Designing a nanobody against an SnRNP-like protein from Runella

The surface covered by the binder joins short helices, a strand and neighbouring loops of the target, a small nuclear ribonucleoprotein (SnRNP)-like protein from Runella. It mixes hydrophobic side chains with polar and charged ones. The binder is a nanobody of 125 residues, numbered sequentially along its chain.

Target sequence: MSKRLVKISLNDLPAHANELIGKTVNVVLKSNQTFYGQCERIENAFFVLRDFRKHAHQLAFTQIESVIYDKSATF

Starting nanobody: QVQLVESGGGSVQAGGSLRLSCVASGDVLSIAEVGWFRQAPGKEREGVAALVVSFGYPYYADSVKGRFTVSLDNAKNTVYLQMNSLKPEDTALYYCAASKYLARNPFSASEYGYWGQGTQVTVSA

This is the structural model for those sequences.
Amino acid sequence: MSKRLVKISLNDLPAHANELIGKTVNVVLKSNQTFYGQCERIENAFFVLRDFRKHAHQLAFTQIESVIYDKSATF
Amino acid sequence: QVQLVESGGGSVQAGGSLRLSCVASGDVLSIAEVGWFRQAPGKEREGVAALVVSFGYPYYADSVKGRFTVSLDNAKNTVYLQMNSLKPEDTALYYCAASKYLARNPFSASEYGYWGQGTQVTVSA
């Protein structure tokens, strides 16, 4: 079993919505801060990520650099 | 809440064009995605086009690609469906629908929580 990391720029999010919703991802902000958790939903202006401590984070599109996920991993 | 009103339907001969409008009111800033659906008599409702609002990103069903174009006028809170090269099989009641979230499947009606009443499109041979 191999890992393949996929990096999605902000502008490509719509093309990947079916892959991202429900998946565990890293959201990298322009500030270099990184959030790790599940893509719960994508709203008009922000990405909602639920971390493994069950806290929801509303990450504004204006602050997002990229989204990274492992194409081969599921949990 | 969000309200949607379609207009622009009518009768046209095959090969003709129509432009449908979907005017949104209420909490319009919460709309993340707008979909266009159609239902012909005796058939299941099917998604034909969609638009991810903040990105301007369109989706088209294979049956309408190259003939239909979806667009947005933010100043009027209106999504358009430009339908060119119309065929008799495009005859249907057309609906616009909206979601507060990006859809996993933009053509699935269950993804959309807000619906208009529909506008009839009739294409004669």

All structures and binding outcomes here are computed predictions, not measurements. Each candidate is made from the best design so far, called the baseline, and compared with it.

1. I31→R, S54→N, Y57→G and Y101→K: a far worse binder, by prediction. In the baseline, I31 grazes target N44, S54 hydrogen-bonds to that residue's backbone, Y57 rests on target P14 and A15, and Y101 lies against target R41 and E43. The candidate has no reliable pose. Removing two aromatic rings may be costly, but the four effects cannot be separated.

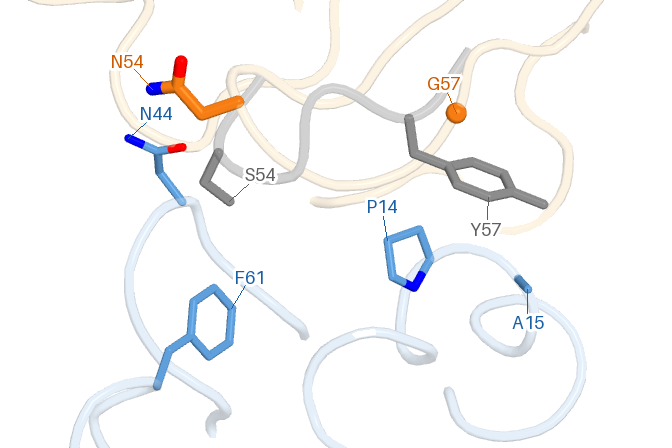
Y57→G and S54→N are overlaid on the earlier pose near target P14, A15, N44 and F61, with old side chains gray, new ones orange and target residues blue. Throughout, dashed lines are the polar contacts of just the one model drawn; the text counts only contacts that most of the models share.

2. Relative to the baseline, L102→F strengthens the predicted association with the target. This CDR3 leucine touches only target I42, with which it shares a backbone hydrogen bond. Phenylalanine keeps both interactions and also reaches target P14, A17, E43 and F61. The broader ring apparently fills a largely hydrophobic site that leucine leaves partly empty. The edit is carried forward.

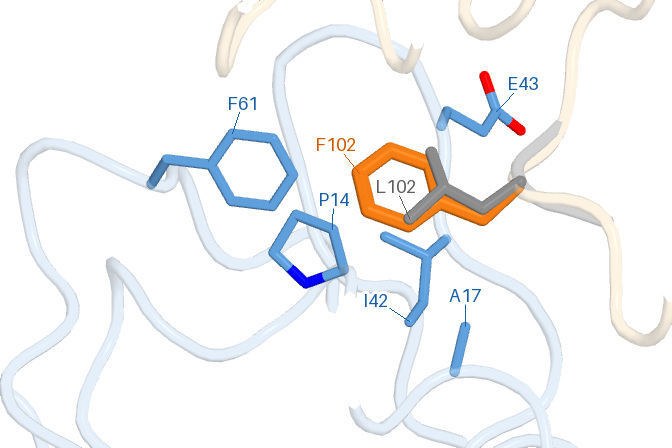
L102→F is shown with target P14, A17, I42, E43 and F61.

3. With S54→P, predicted binding weakens sharply. The CDR2 serine touches target N44 and hydrogen-bonds to its backbone, whereas the proline candidate finds no dependable pose. Proline has no hydrogen-bond donor and restricts the backbone, so it may distort the loop.

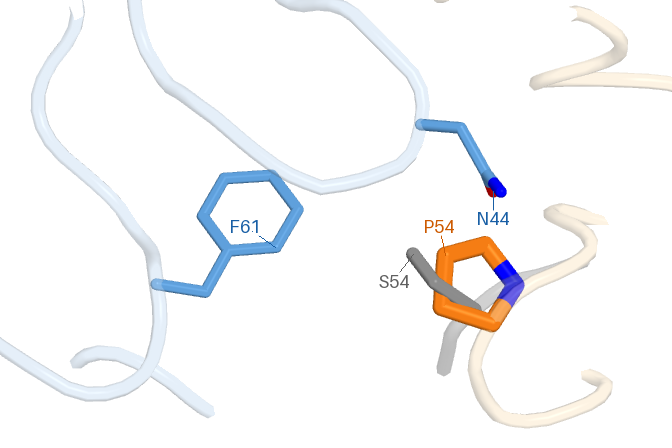
S54→P is overlaid on the earlier pose beside target N44 and F61.

4. One would expect the candidate carrying V52→T, Y59→F, Y101→Q and A103→G to bind much more weakly than the baseline. T52 still meets target P14, as valine does. F59 touches P14 too but, lacking a hydroxyl, loses the hydrogen bond to its backbone. Q101 keeps target R41 and gives up E43, while G103, like alanine, only skims the surface. Elsewhere, binder F102 loses target F61 and binder R104 loses target N18. Several small losses probably add up.

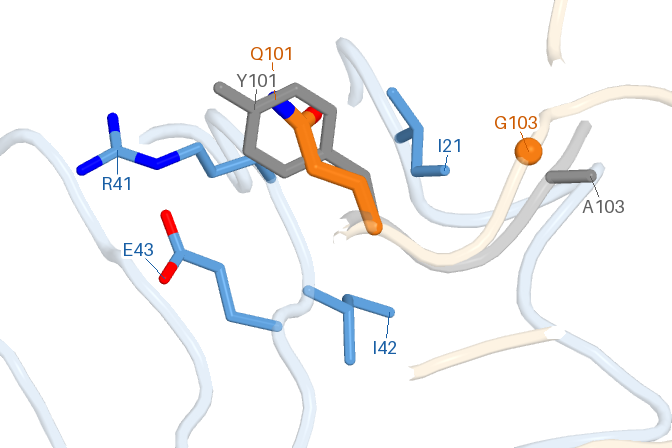
Y101→Q and A103→G are shown with target I21, R41, I42 and E43.

5. The binder is changed by I31→V, V52→I, Y101→G and F102→W, and the prediction is severe impairment of binding. The edits alter a light touch on target N44, the contact with target P14, the ring against target R41 and E43, and the side chain in the hydrophobic site. No credible pose emerges, so the contacts cannot show which edit is responsible.

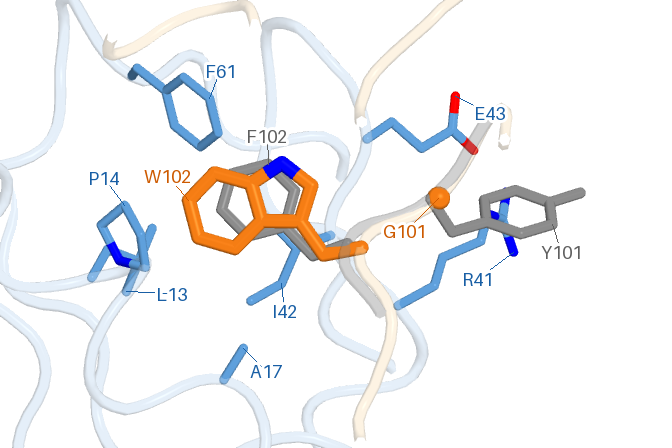
F102→W and Y101→G are overlaid on the earlier pose with target L13, P14, A17, R41, I42, E43 and F61.

6. V53→L: essentially no change in predicted binding. This CDR2 valine only brushes target N44, and leucine makes no consistent contact. The position seems to contribute little to the interface, and V53 stays.

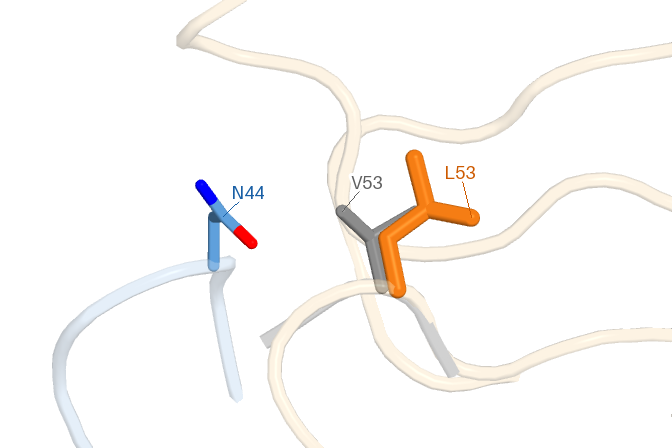
V53→L is shown near target N44.

7. Relative to the baseline, S54→Y strengthens the modelled association. Tyrosine gives up serine's hydrogen bond to the backbone of target N44, but it still lies against that residue and extends to target A45 and F61. Covering this nonpolar surface evidently outweighs the lost bond. The baseline now carries Y54 and F102.

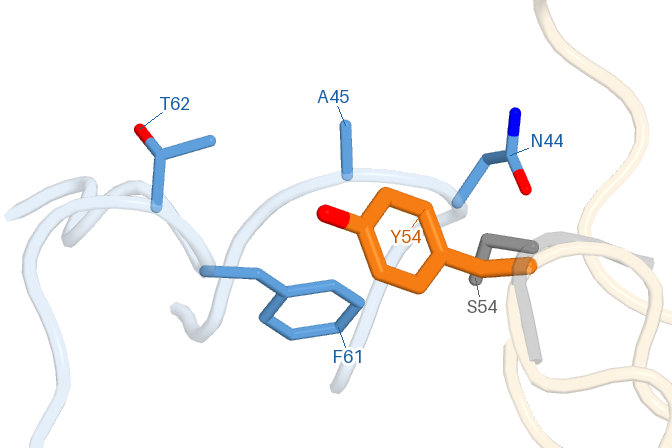
S54→Y is shown with target N44, A45, F61 and T62.

8. With R104→K, predicted binding holds about steady. This CDR3 arginine contacts target N18 and I21 and hydrogen-bonds to the backbone of I21. The shorter lysine keeps the positive charge but touches only N18, which suggests that the I21 interactions are dispensable. The baseline is unchanged.

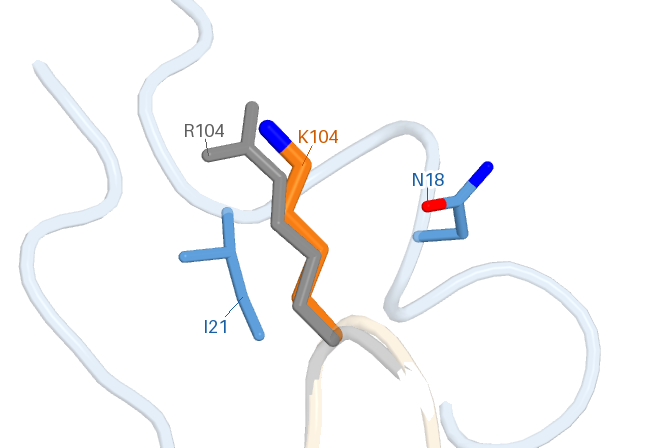
R104→K is shown with target N18 and I21.

9. One would expect the L29→Q, F55→L, F102→Y and A103→G candidate to bind far more weakly than the baseline. Before the edits, L29 makes a backbone hydrogen bond to target N44, F55 covers target L10, N11, L13, P14 and F61, and A103 grazes target A17 and I21. Afterwards no pose is trustworthy. Shrinking F55 or bringing a hydroxyl into the hydrophobic site at 102 could be responsible, but neither is tested alone.

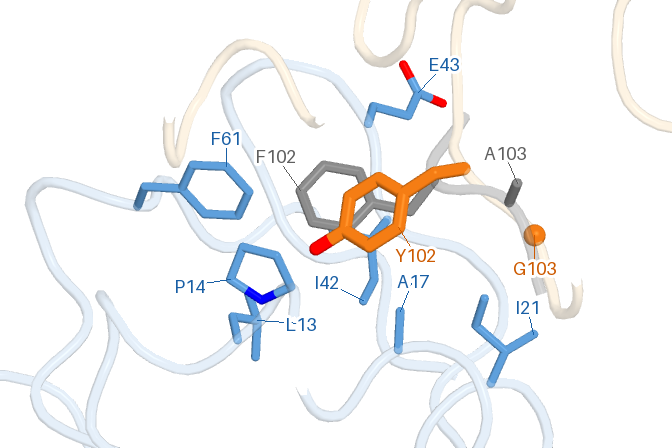
F102→Y and A103→G are overlaid on the earlier pose with target L13, P14, A17, I21, I42, E43 and F61.

10. The binder is changed by L29→D, S30→A, F102→W and R104→K, and the prediction is enhanced binding. In CDR1, D29 preserves the backbone hydrogen bond to target N44, and A30 touches that residue as lightly as serine does. K104 again keeps target N18 and releases I21. W102 retains the ring's contacts and the backbone bond to target I42, and adds target L13. Fuller occupation of the hydrophobic site is a plausible cause, though not an isolated one. Tryptophan's presence here suggests that candidate 5 suffers from its other edits or their combination. All four edits enter the baseline.

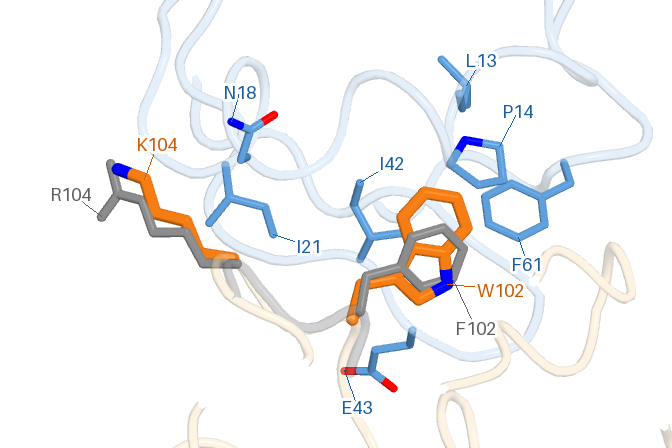
F102→W and R104→K are shown with target L13, P14, N18, I21, I42, E43 and F61.

11. Y54→N, Y57→G, Y59→R and Y101→Q: a much worse predicted binder. In the baseline, Y54 covers target N44, A45 and F61, Y57 and Y59 engage target P14 and its surroundings, and Y101 meets target R41 and E43. Without these tyrosines no convincing pose forms, probably because too much aromatic surface disappears at once.

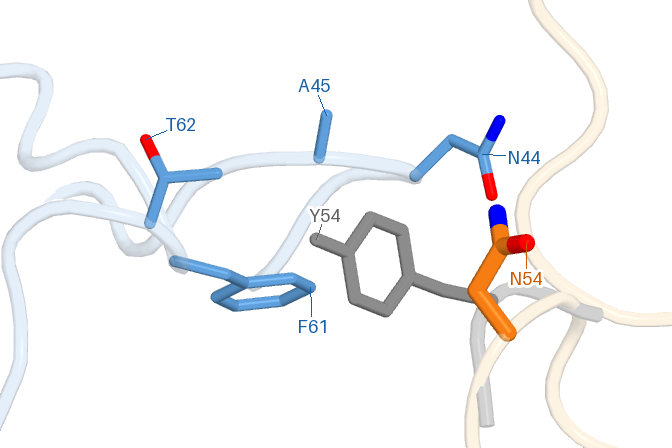
Y54→N is overlaid on the earlier pose with target N44, A45, F61 and T62.

12. Relative to the baseline, V52→P greatly weakens the predicted association. Valine sits against target P14, and the proline candidate cannot be placed reliably. Proline may disturb the start of CDR2, which presents the aromatic residues at 54, 55, 57 and 59.

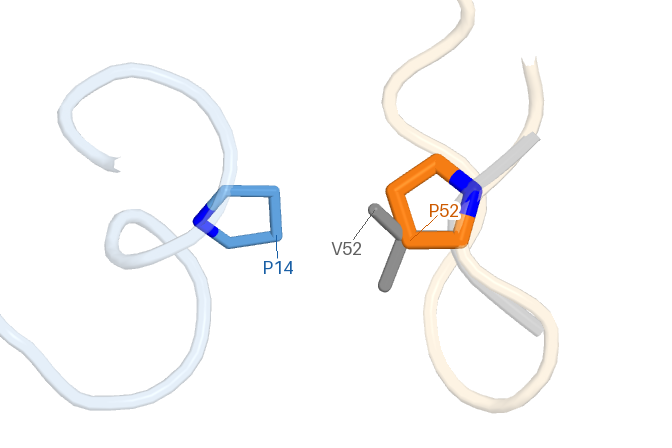
V52→P is overlaid on the earlier pose beside target P14.

13. With A32→F, predicted binding weakens drastically. The methyl group of this CDR1 alanine fits against target E43 and N44, while phenylalanine yields no dependable pose. The likely reason is that a ring has no room where the two proteins approach so closely.

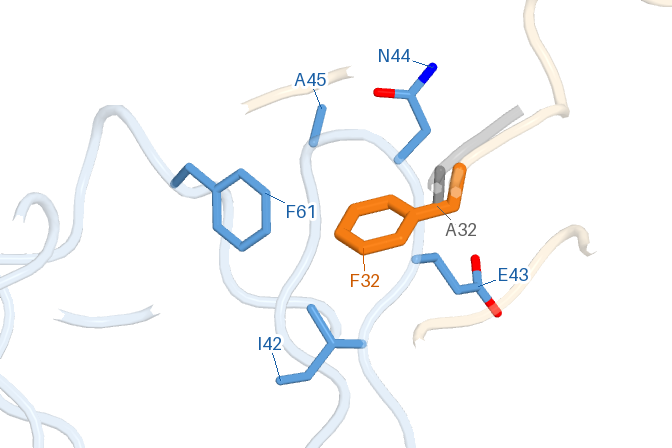
A32→F is overlaid on the earlier pose with target I42, E43, N44, A45 and F61.

14. One would expect the Y54→F candidate to bind about as tightly as the baseline. Phenylalanine covers the same target residues, N44, A45 and F61, which implies that the ring matters here and the hydroxyl adds little. Y54 stays.

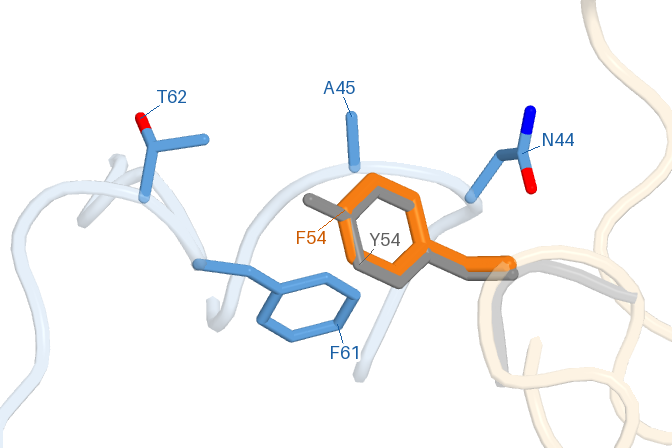
Y54→F is shown with target N44, A45, F61 and T62.

15. The binder is changed by Y101→N, with no net effect on predicted binding. Asparagine keeps tyrosine's contact with target R41 and loses the one with E43. A small polar residue seems adequate beside these charged side chains, so losing this ring is unlikely by itself to explain candidates 1, 4, 5 and 11. Y101 stays.

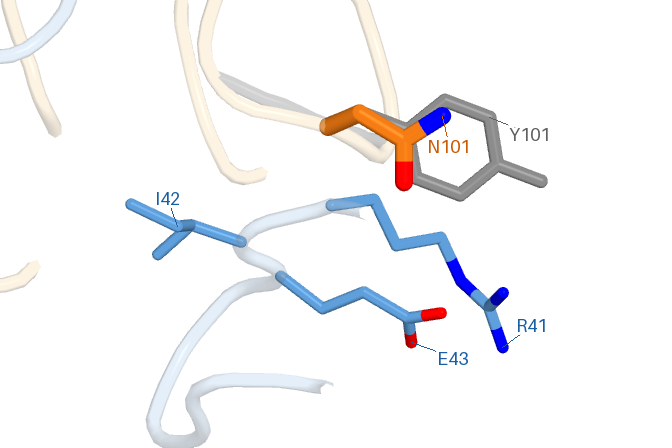
Y101→N is shown with target R41, I42 and E43.

16. Y54→W: little change in predicted binding. Tryptophan keeps target N44, A45 and F61 and also reaches T62. The extra contact brings no clear gain, perhaps because a single ring already covers the useful surface. The baseline is unchanged.

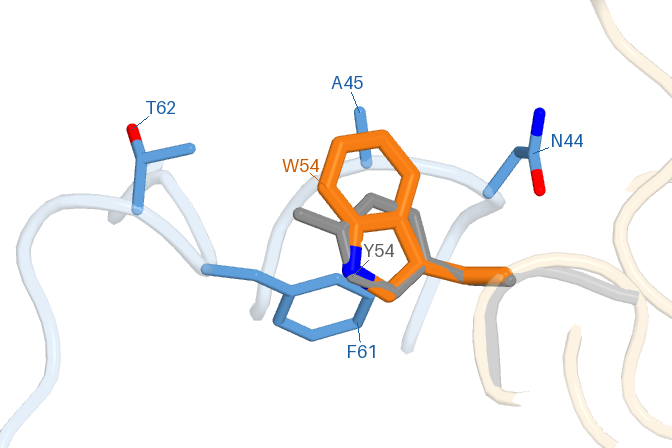
Y54→W is shown with target N44, A45, F61 and T62.

The best design is candidate 10, which differs from the start by L29→D, S30→A, S54→Y, L102→W and R104→K. It is predicted to bind far better than the starting nanobody, and its interface is modelled with confidence.

Final sequence: QVQLVESGGGSVQAGGSLRLSCVASGDVDAIAEVGWFRQAPGKEREGVAALVVYFGYPYYADSVKGRFTVSLDNAKNTVYLQMNSLKPEDTALYYCAASKYWAKNPFSASEYGYWGQGTQVTVSA

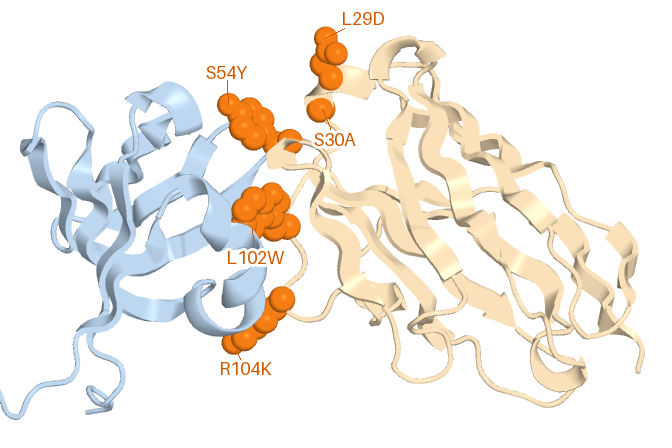
The whole final complex is shown with the target pale blue, the binder pale orange and the side chains that differ from the start as orange spheres.

Against this target, the predictions favor aromatic side chains at two binder positions. Position 102 takes phenylalanine or tryptophan, which fills the site around target P14, A17, I42 and F61 while the backbone bonds to I42. Position 54 takes tyrosine, phenylalanine or tryptophan over target N44, A45 and F61. Binder F55, Y57 and Y59 surround target P14, with Y59 hydrogen-bonding to its backbone, and appear worth keeping, although each is edited only in combination.

The predictions also favor a small residue at 32 and valine at 52. They are more permissive at the edges, accepting leucine at 53, asparagine at 101 and lysine at 104. They disfavor proline at 52 or 54, a bulky ring at 32, and the removal of several interface aromatics together.